A binder for the tyrosine recombinase XerC from Actinomycetota faces a protein rich in both acidic and basic side chains. Charged groups give up water reluctantly, so any that a binder covers need a partner to make up the cost.

Target sequence: MAEVVHVATGNSGSAPRSDVTVEAFLGWLQVERGRASATVEAYRRDLTAHLAWLDDAGLRTDGEVSPAVSRTDLERWVRGLIDEGRARSSVARAVAAVRGWYRYRAEELGVADPAVDLDGVGIADTVPKALSVEVVGGLLDGIDGDDPPSLRDRALLELLYGAGVRVSEATGLSLGDVDLDGALVRVMGKGSKERILPVGRSVLATMACYFDGGRGPLAERARRPSRDDADAVFLNQRGGRLSRQGAWLILQRRAASAGLDVRTMSPHVLRHSYATHLVDGGADLRTVQELLGHARLTTTQRYTRVAMDRLVATYRSAHPRAAHVGAKRTRAGAGKAGGLQSHQGGAP

Starting minibinder, 89 residues: MRVRALRLTFRGEVFELSPDNAAYPGEDPYRAVFIYELELRDGRRVNVVVRIRKDELRVITSEGIVRVPLDDPDVSRAELGDVVVEVLR

In silico complex, binder last:
Amino acid sequence: MAEVVHVATGNSGSAPRSDVTVEAFLGWLQVERGRASATVEAYRRDLTAHLAWLDDAGLRTDGEVSPAVSRTDLERWVRGLIDEGRARSSVARAVAAVRGWYRYRAEELGVADPAVDLDGVGIADTVPKALSVEVVGGLLDGIDGDDPPSLRDRALLELLYGAGVRVSEATGLSLGDVDLDGALVRVMGKGSKERILPVGRSVLATMACYFDGGRGPLAERARRPSRDDADAVFLNQRGGRLSRQGAWLILQRRAASAGLDVRTMSPHVLRHSYATHLVDGGADLRTVQELLGHARLTTTQRYTRVAMDRLVATYRSAHPRAAHVGAKRTRAGAGKAGGLQSHQGGAP
Amino acid sequence: MRVRALRLTFRGEVFELSPDNAAYPGEDPYRAVFIYELELRDGRRVNVVVRIRKDELRVITSEGIVRVPLDDPDVSRAELGDVVVEVLR
Repeated sequence: MAEVVHVATGNSGSAPRSDVTVEAFLGWLQVERGRASATVEAYRRDLTAHLAWLDDAGLRTDGEVSPAVSRTDLERWVRGLIDEGRARSSVARAVAAVRGWYRYRAEELGVADPAVDLDGVGIADTVPKALSVEVVGGLLDGIDGDDPPSLRDRALLELLYGAGVRVSEATGLSLGDVDLDGALVRVMGKGSKERILPVGRSVLATMACYFDGGRGPLAERARRPSRDDADAVFLNQRGGRLSRQGAWLILQRRAASAGLDVRTMSPHVLRHSYATHLVDGGADLRTVQELLGHARLTTTQRYTRVAMDRLVATYRSAHPRAAHVGAKRTRAGAGKAGGLQSHQGGAP
Repeated sequence: MRVRALRLTFRGEVFELSPDNAAYPGEDPYRAVFIYELELRDGRRVNVVVRIRKDELRVITSEGIVRVPLDDPDVSRAELGDVVVEVLR
């Protein structure tokens, strides 16, 4: 085979193709481990260069890291950095980034870790950087179509940001887990741990629109839906349960449409922005950790009413999309009303 | 067709829903979507979403979606089980 995909994608002057596990690792560092954005960006540069090196070495095919990557290969990579004249601290940082990434892959995917014995550098704890409220608003509000995929995409991304759920929790959501009356969603985490989360009015509105005009048409595309497909909140274009990869791709396409850098966009970035914006809005860190499911055994036990009332109150006071400009009005309608208006244009 | 308000019967109680008393006034042009936080007699609060489209108004509740055609001025009422929606023009 003379036509090697590796050769066709080699490009010394351009960023190499992204790797899903690199972005997942960087998001995990930023959100779950609290690393500084400067550290995360330095690691991004180092991992991007490492991916290019893997491509050049024939150790990555079709965007997938070869399972044949060995310790000897990685030692050759390190020697290459030294031969380029990189400072010792720069080499140490690159090794730390690569060791962390391979360890993350090993823990998340069950694959071998070829970097176990490479000399590593500790990762310093730092405060991660979130997207601004304005940037997130632009992303979410820019999804304004009435077609079923647009309604799904808006509801999905609003949920990821508005409830801070993991992408696996969002895609695993069942119809019975959504409580419109209470503005609550129930998510099931790893190990059958569940938590109940408040959602804001933007999530309610977009979820209601999705249920009203989006989910049904998508479900009708399925020829032989399983019980799991019939129960899923978020559906793919074939009427089946949306996958984690599908949700990732939705976010990237919508981020691109909003003019954002897709290389750094992931569900973890929205979840991190959720956490940061709650803290900025006055939520204490312990409450935010409970909402994220970081607390040790955030409990398979029944929620106490007092604990839930506290979480809801904190969320409503602190989350940017929980606050509203609309004033409560009396039922008597004392003011002059503009009325409720139909959609402009009216076409389905 | 312009809708001034709705009269909603929900769980045996009657509420008037207008732009003036919405808890979430919707973000136009995104379909005139409103959220109403209803206070029931037992003190519980529940959410109802009203979505207005060119030809149809929808009241989305935990008990179902009530749809009212807006392209027929003679139709001002719709029901789904015990949920009743009346359009006030």

All structures and binding outcomes here come from computation, and none has been measured. Each mutant is built on and compared with the incumbent, the best design so far. At first that is the starting design, which has no reliably modelled position on the target.

## Mutant 1

R2->L + D20->M + F34->E + K54->L changes three binder loop residues and F34 in strand 4, none with known contacts. Would you keep this mutant or drop it?

Drop it; predicted binding suffers. It is no more reliably placed than the start, so no contact explains the decline.

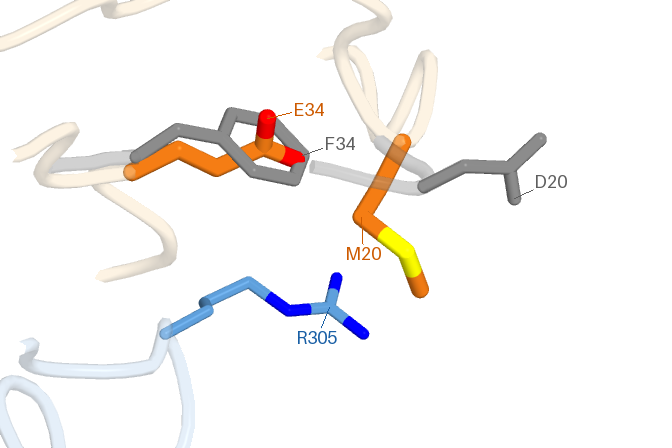
D20->M and F34->E near target R305, with old side chains in gray, new ones in orange and target residues in blue. Dashes in these pictures mark polar contacts in a single prediction; only those that persist from model to model count as bonds in the text.

## Mutant 2

Y30->F + R51->Q removes a hydroxyl from a binder loop and a positive charge from strand 5, again with no established contacts. Does the pair compromise predicted binding?

Yes, it does. The binder's position remains uncertain, and neither edit can be singled out.

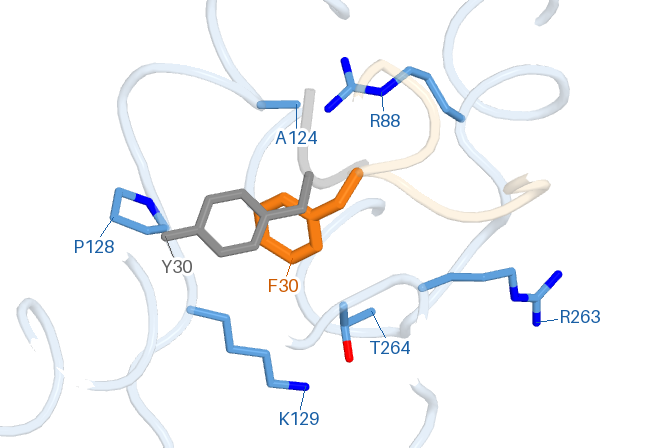
Y30->F with target residues including R88, P128, K129 and R263.

## Mutant 3

Y36->F + R51->I makes binder strands 4 and 5 more hydrophobic at positions with no known target partners. Should this count as a downgrade?

Yes, the model makes it a downgrade. No dependable binding mode emerges to show why, and the start remains the incumbent.

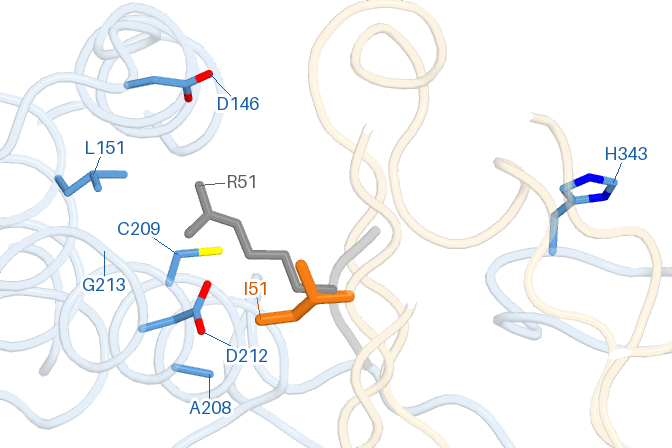
R51->I with target residues including D146, L151, C209 and D212.

## Mutant 4

P25->E replaces a rigid proline in binder strand 3, its contacts unknown, with a flexible acid. What happens to predicted binding?

It probably deteriorates. The mutant still lacks a trustworthy position, so no partner for the new charge can be identified.

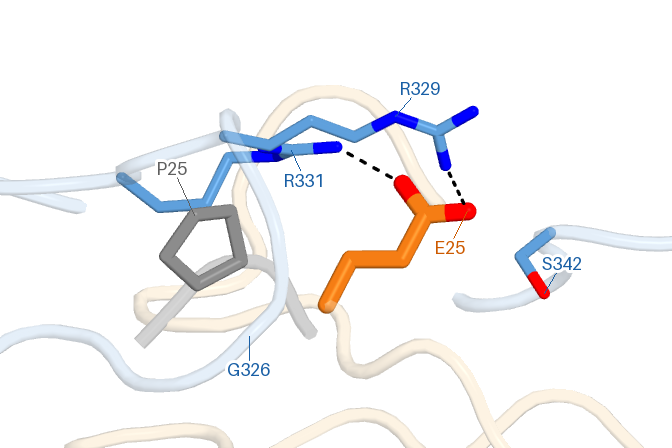
P25->E with target G326, R329, R331 and S342.

## Mutant 5

A23->V enlarges a small side chain in binder strand 3 that has no defined contacts. Does it leave predicted affinity unchanged?

No, predicted affinity increases, and the binder now has a credible place on the target. V23 rests against target R201, on a helix, and shares a backbone hydrogen bond with it. Valine favors strand geometry and offers more nonpolar surface to arginine's hydrocarbon stem, and either could explain the gain. This mutant becomes the incumbent.

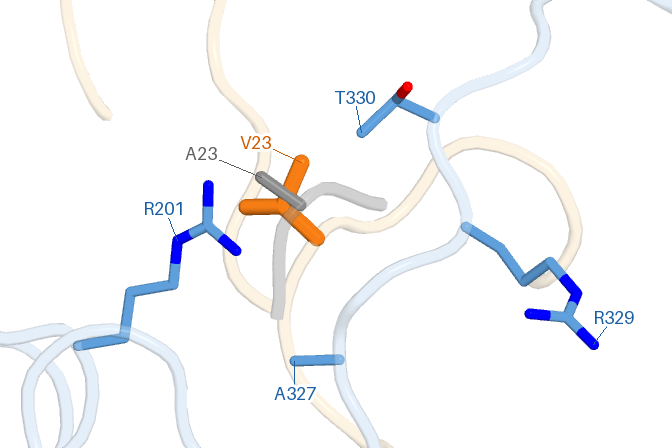
A23->V with target R201, A327, R329 and T330.

## Mutant 6

P29->K alters a binder loop proline that only grazes Q344 and G345 in the target's C-terminal tail. Is the mutant expected to keep, gain or lose binding?

It is expected to lose a great deal, and it can no longer be placed reliably. Such faint contacts hardly explain this. The proline may instead hold the loop in a useful shape.

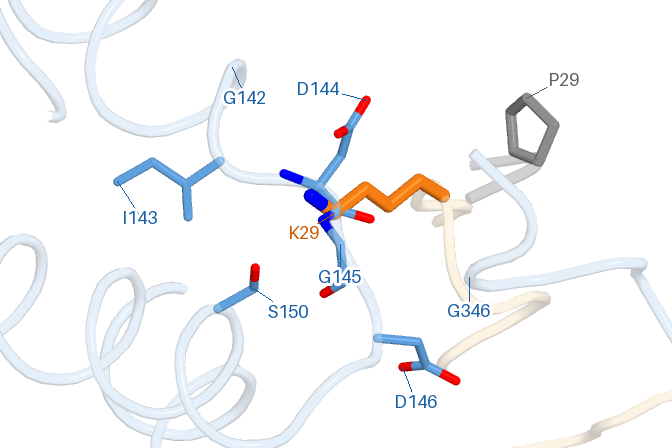
P29->K on the earlier design's pose, with target residues including D144, G145 and D146.

## Mutant 7

S62->R puts a long, positive side chain on a binder loop where serine hydrogen-bonds to target D181. Would you keep it or drop it?

Drop it; predicted binding suffers badly, and the placement becomes unreliable. Arginine beside aspartate looks attractive, but it may be too bulky for a spot where a short hydroxyl already reaches.

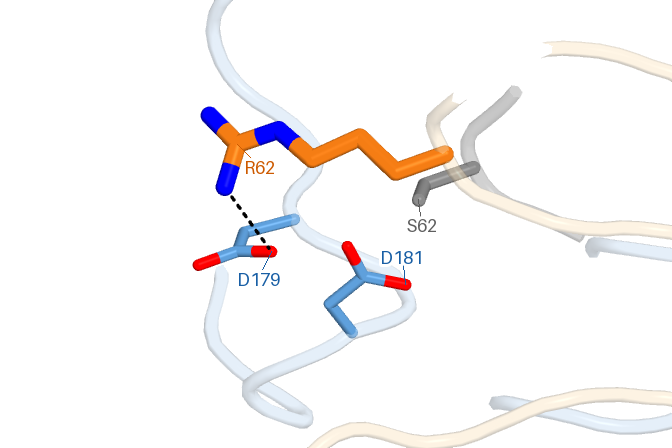
S62->R with target D179 and D181.

## Mutant 8

R2->N + P29->L + R31->F + R51->K touches four binder positions. R2 lies against target Q341, P29 brushes Q344 and G345, and R31 in strand 4 sits near the like charge of R154. R51 forms salt bridges with D146 and D212 and leans on C209. Does this set compromise predicted binding?

Yes, severely, leaving no dependable position. Lysine keeps the charge at 51 but lacks arginine's broad head for bridging two acids. Losing P29 is another suspect, and the effects cannot be separated.

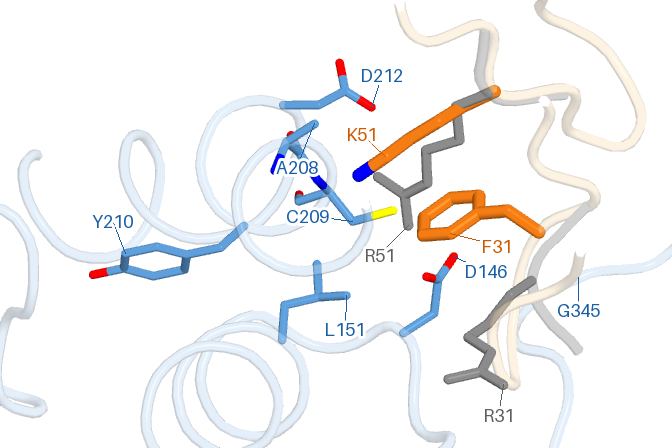
R31->F and R51->K on the earlier design's pose, with target residues including D146, C209 and D212.

## Mutant 9

In F10->Y + P19->A, binder F10 in strand 1 has no consistent target contact, while the loop residue P19 sits against target G339 and L340. Is this mutant a downgrade?

Yes, a large predicted downgrade, with its placement in doubt. Alanine may loosen the loop or give up proline's packing, but neither edit is tested alone.

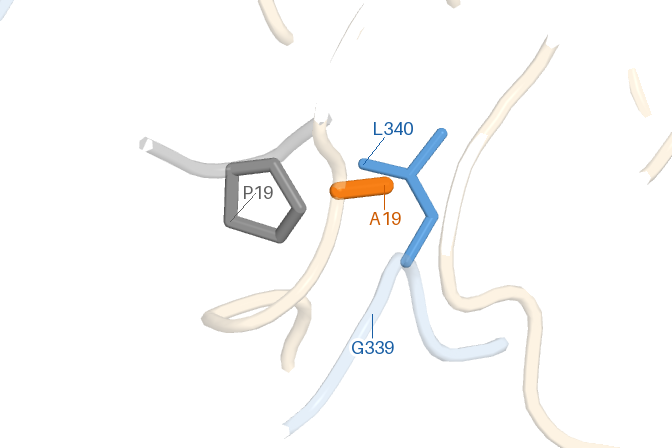
P19->A on the earlier design's pose, with target G339 and L340.

## Mutant 10

P25->E + D28->T moves a negative charge along binder strand 3. P25 now rests on target A327, and D28 just reaches H343. What happens to predicted binding?

It probably deteriorates. With no convincing binding mode for the mutant, the contacts cannot say which edit is responsible.

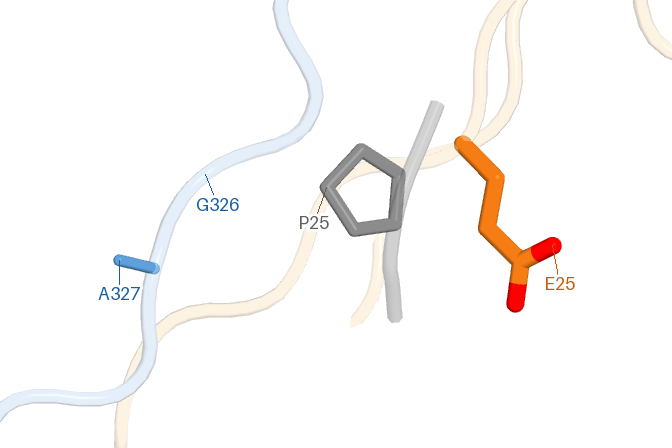
P25->E with target G326 and A327.

## Mutant 11

M1->Y + R31->E changes the binder's first residue, which has no lasting contact, and reverses the charge beside target R154. Does predicted affinity stay intact?

No, it drops sharply, and the binder has no settled position. Relieving one repulsion may create another, since target D146 is also nearby, though M1->Y could contribute. The A23->V design remains the incumbent.

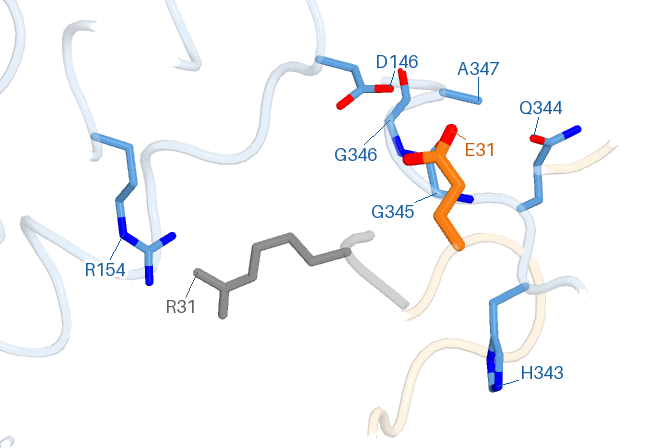
R31->E on the earlier design's pose, with target residues including D146 and R154.

## Mutant 12

F10->Y + D28->T + Y30->H + R58->S starts from a binder whose F10 makes no regular contact and whose D28 skims target H343. Y30 lies against target D144, and R58, in strand 6, packs against D212 and forms a salt bridge with it. Should we expect binding to be kept, gained or lost?

A gain is predicted, and all four edits carry forward. Y10 hydrogen-bonds to target D181, H30 makes a backbone hydrogen bond with H343, and T28 still only skims H343. S58 holds D212 through a hydrogen bond. Elsewhere, binder I65 gains packing on target F211, binder E56 comes near the like charge of D212, and R2 leaves Q341.

Hydroxyls plausibly suit these aspartates, but no single edit can take the credit. F10->Y and D28->T both appeared in losing mutants, so their companions evidently matter.

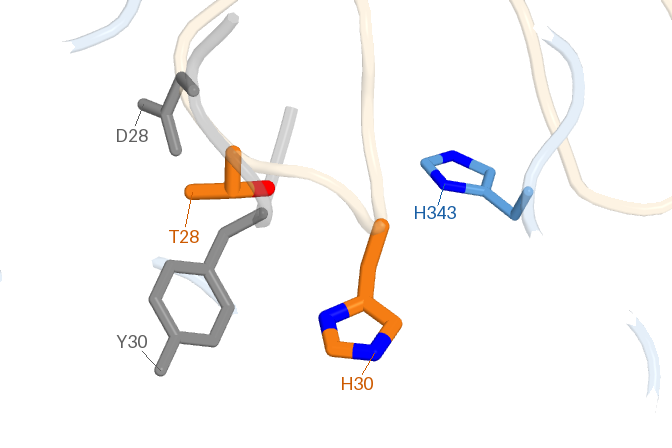
Y30->H and D28->T with target H343, the old binder overlaid on the new pose.

## Mutant 13

P25->E is now made in an incumbent whose P25 lies against target V325. Would you keep this mutant or drop it?

Keep it; predicted binding improves greatly. E25 packs against target R329 and forms a salt bridge with it, and the binder shifts. Binder Y24, T28 and V33 settle onto target S202, D144 and A205 respectively, while V3 and P19 let go of the tail around L340.

This edit lost in mutants 4 and 10, so its value depends on the background. The edits accumulated since may let glutamate guide the binder into a better fit on the helices.

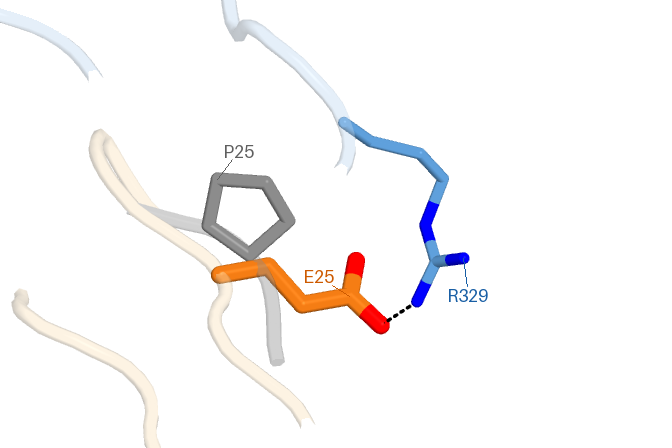
P25->E with target R329, the old binder overlaid on the new pose.

## Mutant 14

N21->T + E27->H changes a binder loop asparagine that rests on target L340 and a strand 3 glutamate with no stable contact. Does the pair compromise predicted binding?

No, it improves it, and both edits stay. T21 has no persistent contact and H27 only grazes target R331, so direct contacts explain little. The binder shifts again: P29 meets target D144 and R53 forms a salt bridge with D146, while the bridges from binder E25 to R329 and binder R31 to D146 disappear. The gain may come from this repositioning, and it evidently does not need the E25 bridge.

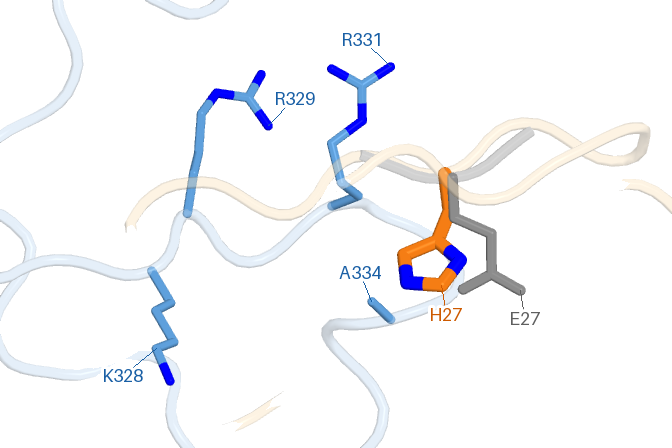
E27->H with target K328, R329, R331 and A334.

## What the predictions favor

Mutant 14 is the best design overall, with a confidently modelled interface and far better predicted binding than the start.

Final sequence: MRVRALRLTYRGEVFELSPDTAVYEGHTPHRAVFIYELELRDGRRVNVVVRIRKDELSVITSEGIVRVPLDDPDVSRAELGDVVVEVLR

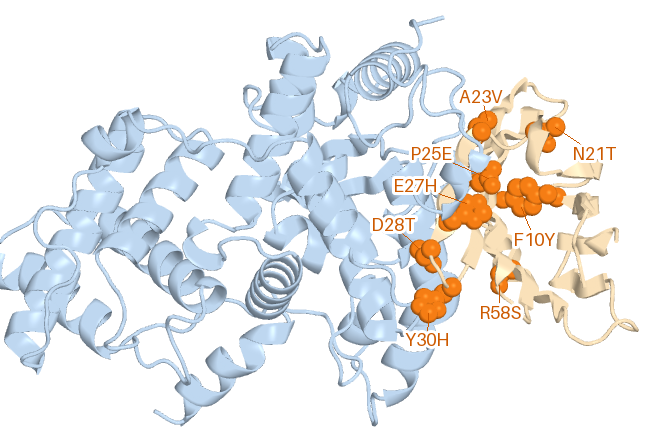
The final complex, with the target pale blue, the binder pale orange and side chains that differ from the start as orange spheres.

The predictions favor a hydrophobic sheet face laid across the target helix bearing R201, L204, A205, A208 and C209. Binder V23, Y24, V33, I35, V49 and I60 cover it, with I65 on target F211. Of these, only valine at 23 was tested, and it beats alanine.

Around that core, the target's acids call for hydrogen-bond donors and arginines. D181 takes binder Y10, R11, N47 and the compact S62. D212 takes R51, S58 and R67, and D146 takes R51 and R53. Binder E37 supplies the opposite pairing with target R316, while T28, P29 and H30 cover the target loop from D144 to D146. Glutamate is favored at 25, but only in the later background.

Avoid arginine at 62 and lysine in place of P29. Be wary of replacing R51 or R31, although those losses always came with other edits. Contacts with the target's tail around L340 appear dispensable, since predicted binding rises as they fall away.